The starting design was a 90-residue minibinder against the antibiotic biosynthesis monooxygenase of Leucobacter luti.

Target sequence: MQRARIRFVERISKEMSGAGIPELREQIEAQCPPGFMAVSAPYRKSPGENEDAMQVTATYERRDSMREIEGETREELDAQVPEGWQVLGIWRD

Starting design: QNYKIKDIRAEKVVVKGDKVTIYLRYRIEGDDKPYKATIYYDKKTLNAIVESEKGPMPYDLNEFYIFFGDEKELLIKFIESGKELKVKLQ

Here is the predicted structure of the unmutated complex.
Amino acid sequence: MQRARIRFVERISKEMSGAGIPELREQIEAQCPPGFMAVSAPYRKSPGENEDAMQVTATYERRDSMREIEGETREELDAQVPEGWQVLGIWRD
Amino acid sequence: QNYKIKDIRAEKVVVKGDKVTIYLRYRIEGDDKPYKATIYYDKKTLNAIVESEKGPMPYDLNEFYIFFGDEKELLIKFIESGKELKVKLQ
């Protein structure tokens, strides 16, 4: 018997700019929608500002739509995953 | 059922393009036995899947975030314990 946790995939991207990485980290946290968590924020230099100015596209992922499913095989688990959902983890009993 | 991680570390990291495999070793409170888990992470899709060996499953392995902001490392944040684990990619 195997168990899997699955979650509905919903992602939101937000673009932000600031004077440097510490400022952007604060913005990333402050702008996180309820029920979401930041999962990516690669930093880039801002071409229209001073040389130290940075920008980021922060991606947030919904974290409050989690379910648990069971199956005897990996194939049985995969067949139960609805369209738009992803597997987060697999455990064996 | 709500097993708390006592310690956790990345034992080995394998990077192949956008795919990162992280081999974890951990212990839980009240149990001195070492346990293993593997995180399969895809930098392109941002998907992370954890598989663990048979045994107690700490909540931290179900509730973590992988933050990718630097191409040289990942940050794993475990929600239950508040622990953070930096994983060098190269």

All structures described here, and all gains, losses and ties, were computed estimates rather than measurements.

The binder met the target mainly through two strands. On its strand 4, Val50 made backbone hydrogen bonds with target Leu88 and Ile90, Glu51 formed a salt bridge with target Arg74, and Leu46 rested on target Ser40 and Thr59. On its strand 5, Phe68 paired its backbone with that of target Ala41, while Tyr65 lay against target Met37 and Arg63. Each round edited the best design so far, the incumbent, and was judged against it.

## Round 1: F67V

The predicted consequence of F67V was weakened binding. Binder Phe67, on strand 5, had rested on target Ala41; with valine, the binder could not be placed reliably. Valine generally suits strands, and the contacts left the loss unexplained.

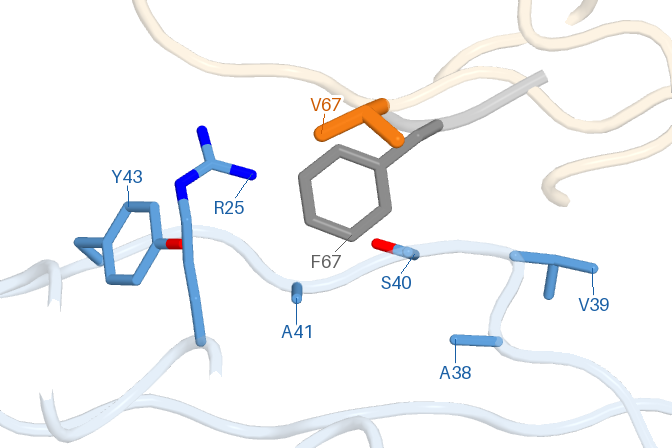
F67V near target Val39, Ala41 and Tyr43, with the old side chain gray, the new one orange and target residues blue. The close-ups each come from a single predicted structure, whose polar contacts are dashed; the text follows the consensus of the predictions, so the two can differ.

## Round 2: K54L, Y65Q, I66L

Binding after K54L, Y65Q and I66L was predicted to be weaker. Binder Lys54 and Ile66 had only grazed target Arg92 and Val39, respectively, whereas binder Tyr65 leaned on target Met37 and Arg63. The variant's placement was uncertain. Losing the aromatic surface may have mattered, but no edit was isolated.

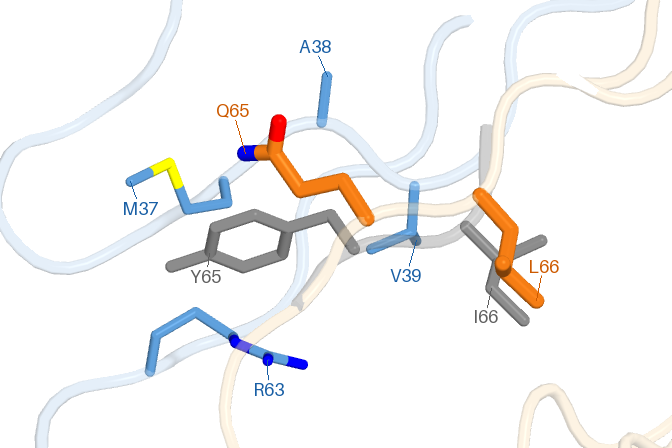
Y65Q and I66L overlaid on the earlier pose, near target Met37, Val39 and Arg63.

## Round 3: G69S

The expected effect of G69S was neither stronger nor weaker binding. In a binder loop, Gly69 had skimmed target Ala41, Pro42 and Tyr43. Serine settled against that tyrosine, and binder Tyr59 gained contact with target Arg5. The added contact brought no clear benefit, so glycine stayed.

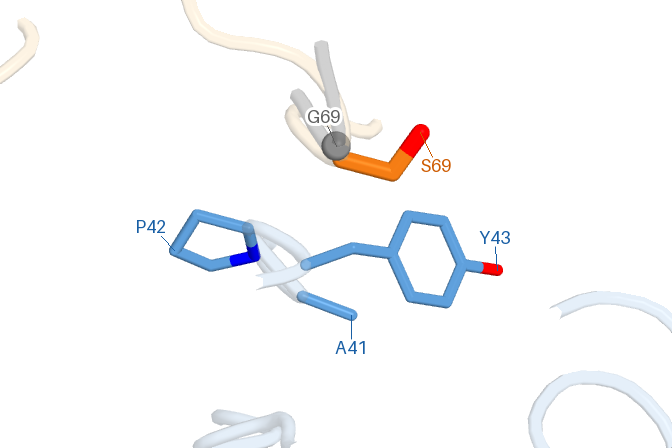
G69S beside target Ala41, Pro42 and Tyr43.

## Round 4: S52M

For S52M, the computed call was that binding stayed flat. Binder Ser52, on strand 4, had lightly touched target Ile90 and Trp91. Methionine made a backbone hydrogen bond with target Ile90, an interaction that does not use its long side chain. The edit was not kept.

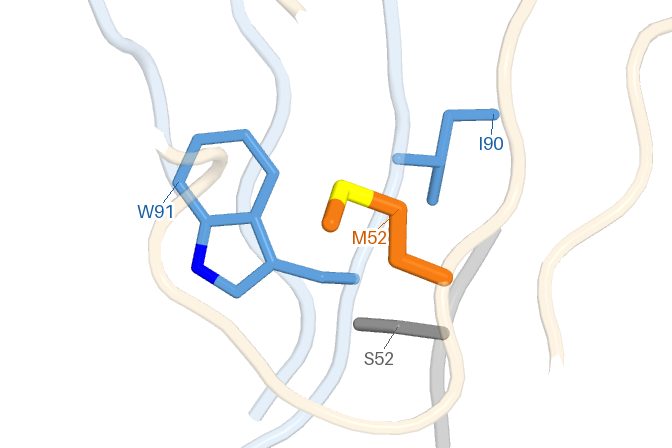
S52M beside target Ile90 and Trp91.

## Round 5: G69R

G69R had the modelled consequence of weakening binding. The binder glycine's faint contact with target Ala41, Pro42 and Tyr43 gave way to an uncertain complex. Since serine had been tolerated, arginine's bulk or positive charge was a plausible cause.

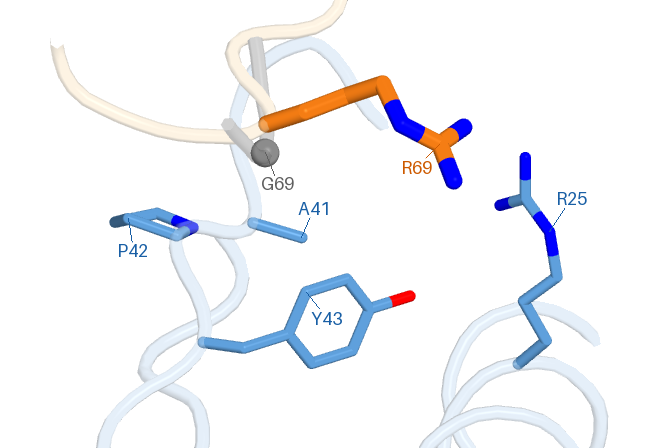
G69R with target Arg25, Ala41, Pro42 and Tyr43.

## Round 6: I49T, S52T, F67T

Predicted binding after I49T, S52T and F67T was weaker. Binder Ile49 had sat against target Val87, binder Ser52 had brushed target Ile90 and Trp91, and binder Phe67 had met target Ala41. No dependable arrangement emerged afterward. Hydrophobic side chains on both strands had become polar, but no single edit could be blamed.

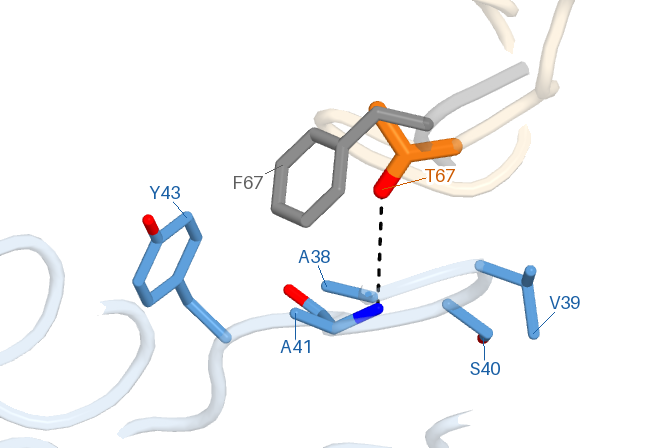
F67T near target Val39, Ser40, Ala41 and Tyr43.

## Round 7: F67E

The expected effect of F67E was weaker binding. A carboxylate replaced the binder ring beside target Ala41, and the binder's position became doubtful. Shielding a charge from water may have been costly, though that could not explain the earlier loss with valine. The starting design remained the incumbent.

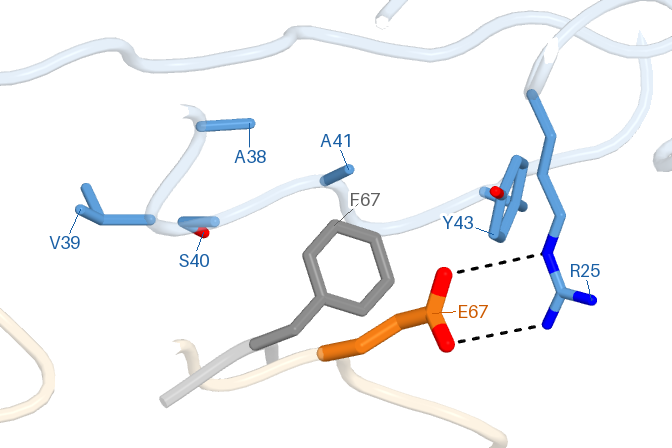
F67E near target Arg25, Ala41 and Tyr43.

## Round 8: I49V, F64L, S81T

The call for I49V, F64L and S81T was that predicted binding went up. Binder Val49 kept isoleucine's contact with target Val87 and also met target Ile90. Binder Leu64 preserved the backbone hydrogen bond to target Arg63, while binder loop position 81 made no lasting target contact before or after. Elsewhere, binder Tyr59 came against target Arg5.

A better hydrophobic fit was plausible, but the edits were not separated. All three entered the new incumbent.

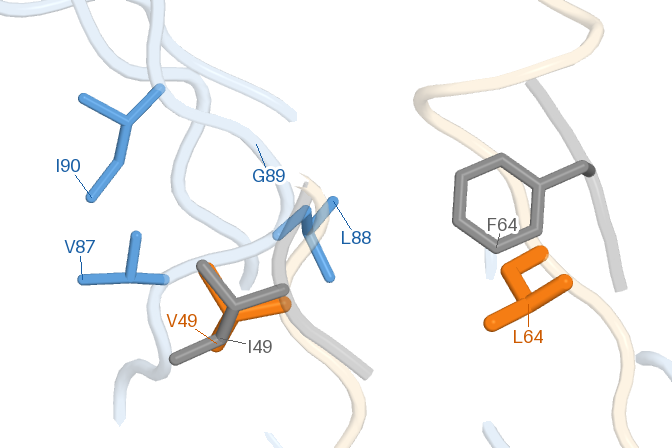
I49V and F64L, with target Val87, Leu88, Gly89 and Ile90.

## Round 9: E63V

The computed consequence of E63V was strengthened binding. On binder strand 5, Glu63 had grazed target Met66; valine instead grazed target Val39 and Ser40, and binder Phe67 lost its contact with target Ala41. These contacts explained little. Valine's preference for strands, or removal of the charge, may have helped. This design became the incumbent.

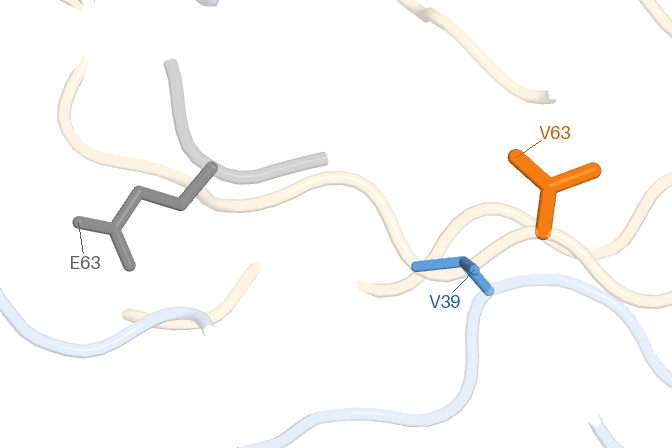
E63V near target Val39, with the old binder overlaid on the new pose.

## Round 10: E51N, S52P, Y65M

Binding after E51N, S52P and Y65M was modelled as far weaker. In the incumbent, Glu51 paired with target Arg74 and touched target Ile90, binder Ser52 bonded to that isoleucine's backbone, and binder Tyr65 lay on target Pro42. The variant could not be positioned with confidence. Asparagine lacks the charge for a salt bridge, proline lacks a backbone NH and disrupts strands, and methionine lacks a ring; any of these could have contributed.

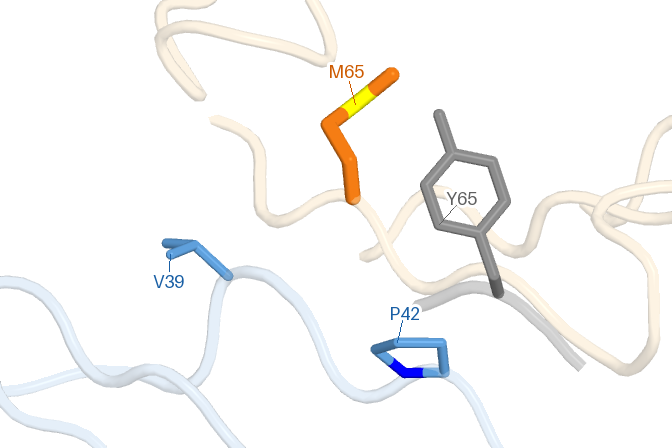
Y65M overlaid on the earlier pose, near target Val39 and Pro42.

## Round 11: P56D

The predicted effect of P56D was that binding got weaker. In a binder loop, Pro56 had nestled against target Arg5 and Trp91. Aspartate kept the tryptophan contact and formed a salt bridge with the arginine. Perhaps proline's restraint on the loop was worth more than the new charge pair.

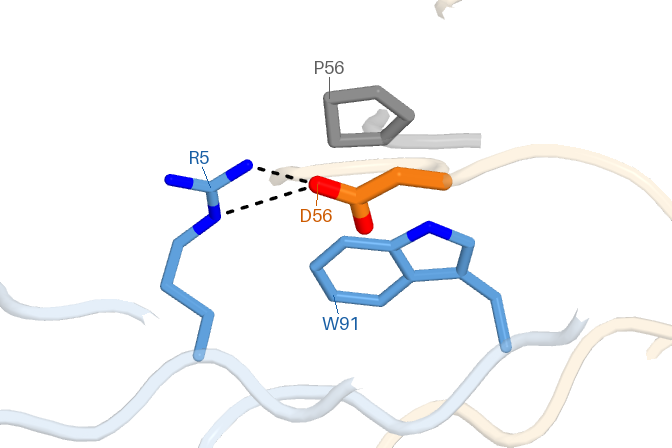
P56D beside target Arg5 and Trp91.

## Round 12: P56V

For P56V, the computed call was that binding went down. Valine lost proline's contact with target Arg5 and scarcely reached target Trp91, although binder Gly55 gained a backbone hydrogen bond with target Arg92. Being nonpolar was apparently not enough to replace proline.

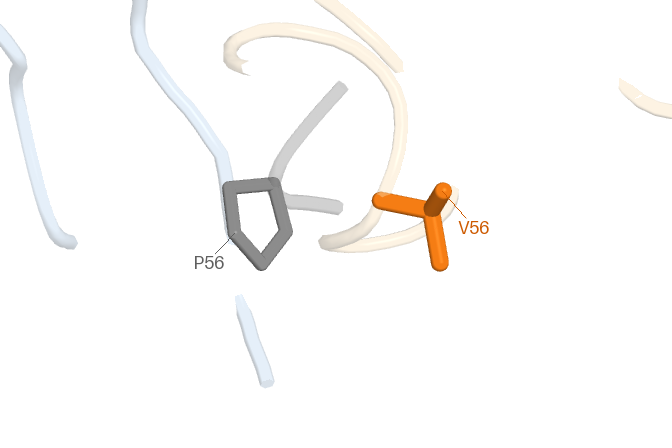
P56V, with the old binder overlaid on the new pose and no target residue close enough to draw.

## Round 13: K77E

The modelled consequence of K77E was weakened binding. Binder Lys77, on strand 6, had formed a salt bridge with target Glu29, whereas glutamate held no persistent target contact. Reversing the charge probably cost that attraction.

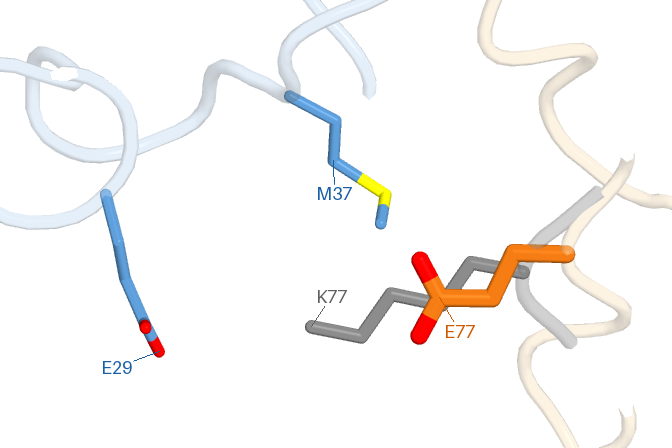
K77E with target Glu29 and Met37.

## Round 14: A48D

Binding after A48D was expected to be much weaker. Binder Ala48, on strand 4, had made only glancing contact with target Val87 and Leu88, yet aspartate left no trustworthy complex. Its charge and poor strand propensity probably suited this hydrophobic strand edge badly.

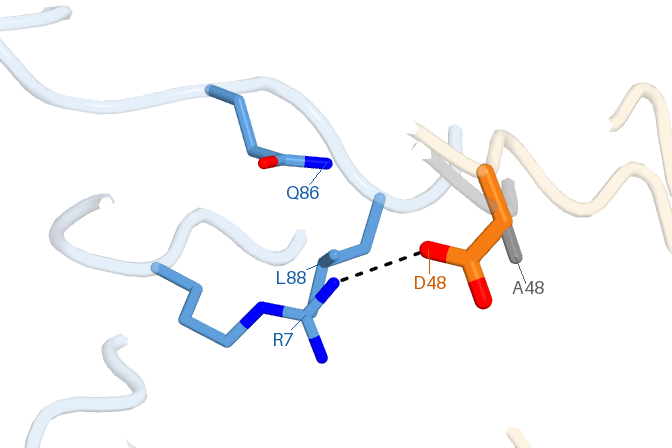
A48D near target Arg7, Gln86 and Leu88.

## Round 15: L46D

The computed effect of L46D was far weaker binding. Binder Leu46 had fitted against target Arg11, Ser40 and Thr59; with aspartate, the docking became unreliable despite the nearby arginine. Polar residues also offer carbon surfaces, which leucine presumably covered better. The design from round 9 remained the incumbent.

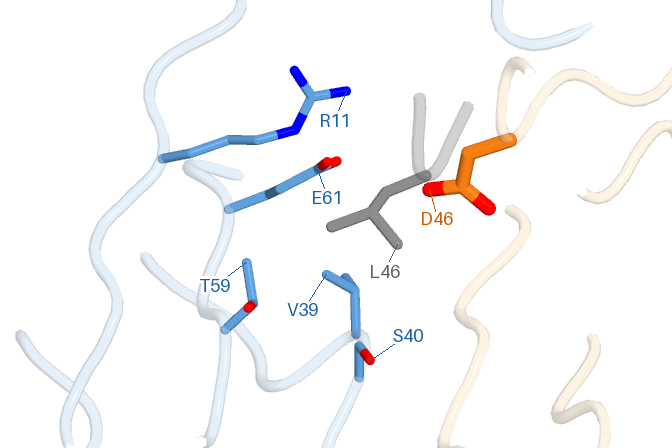
L46D among target Arg11, Ser40, Thr59 and Glu61.

## Round 16: F67T

The call for F67T was that predicted binding rose sharply. Binder Phe67 had by now been resting on target Pro42. Threonine instead made backbone hydrogen bonds with target Ala41 and Tyr43. Binder Asn47 and Asn62 gained hydrogen bonds to target Gln86 and Arg63, respectively, and binder Leu64 met target Val39, while binder Leu46 lost contact with target Thr59.

Threonine favors extended backbones and may have eased strand pairing. Yet similarly branched valine had lost in round 1, as had F67T with other edits in round 6, so the benefit probably depended on the surrounding sequence. The edit was carried forward.

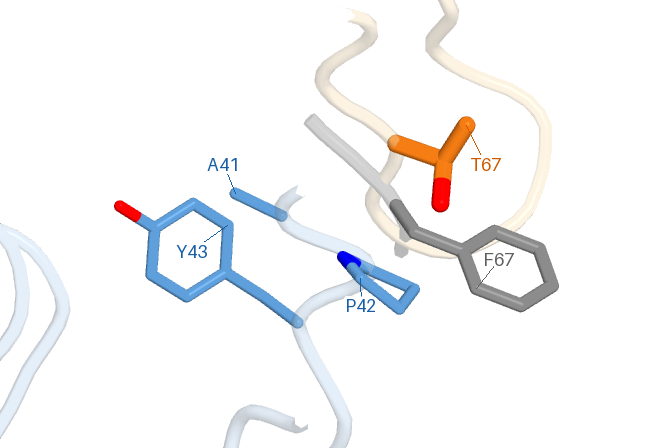
F67T beside target Ala41, Pro42 and Tyr43.

## Round 17: V49L

The predicted consequence of V49L was roughly preserved binding. The binder's leucine retained valine's contacts with target Val87 and Ile90 and added target Gly89. This patch seemed to accept either aliphatic side chain, and valine stayed.

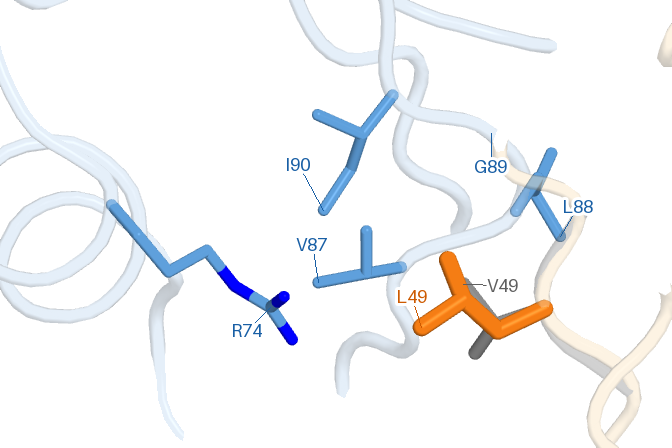
V49L near target Val87, Gly89 and Ile90.

## Round 18: P56K

Modelled binding after P56K was weaker. Lysine kept proline's contact with target Trp91 but brought a positive charge near target Arg5. Binder Tyr59 gained contact with that tryptophan, and binder Ile79 parted from target Arg63. Repulsion may have contributed, but losses with aspartate and valine too suggested that proline's shape mattered. Proline was retained.

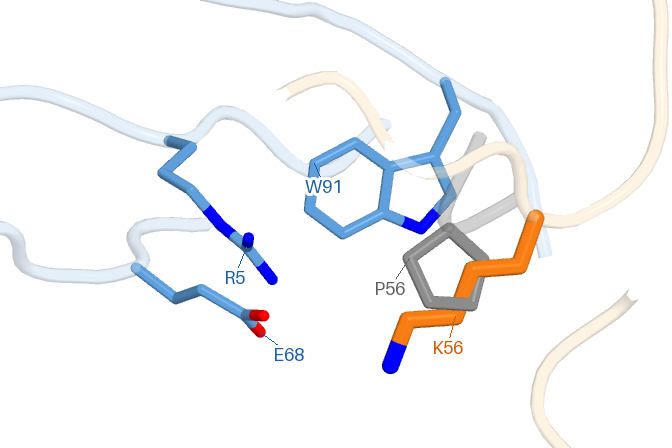
P56K with target Arg5, Glu68 and Trp91.

## What the predictions favored

The best design came from round 16 and carried I49V, E63V, F64L, F67T and S81T. It had a confidently modelled interface and was predicted to bind far better than the start.

Final design: QNYKIKDIRAEKVVVKGDKVTIYLRYRIEGDDKPYKATIYYDKKTLNAVVESEKGPMPYDLNVLYITFGDEKELLIKFIETGKELKVKLQ

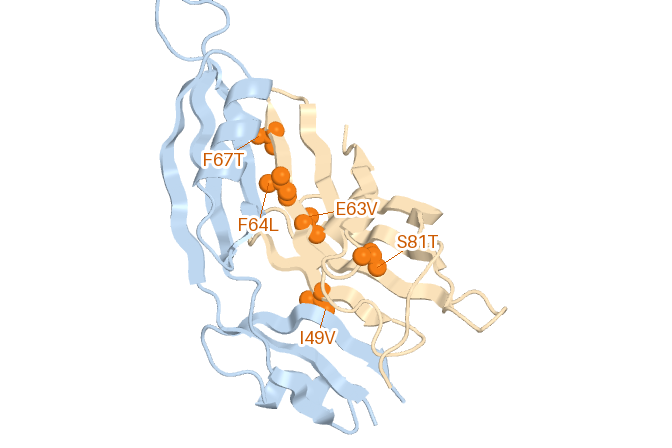
The final complex, with the target pale blue, the binder pale orange and side chains changed from the start as orange spheres.

The predictions favored a binder that paired its backbone with two target strands. Binder Val50 and Ser52 bonded along the target's Leu88 to Ile90 edge. Around them, the favored binder had leucine at 46 against target Ser40, a small uncharged residue at 48, an aliphatic one at 49 against target Val87 and Ile90, and glutamate at 51 facing target Arg74.

Binder Tyr65 and Thr67 bonded along the target's Val39 to Tyr43 edge, with threonine favored in a design already holding Val63 and Leu64. Binder Phe68, never varied, set its ring among target Ile21, Tyr43, Arg44, Lys45 and Met54. Outside these strands, the predictions favored binder Pro56 against target Trp91, and lysine over glutamate at binder position 77, which finally lay against target Met37.

They disfavored aspartate at binder positions 46 and 48, glutamate or valine at 67 and arginine at 69 in the starting sequence, every tested replacement of binder Pro56, and the combination that removed binder Glu51 while putting proline into its strand. An added contact, even a salt bridge, did not by itself ensure stronger predicted binding.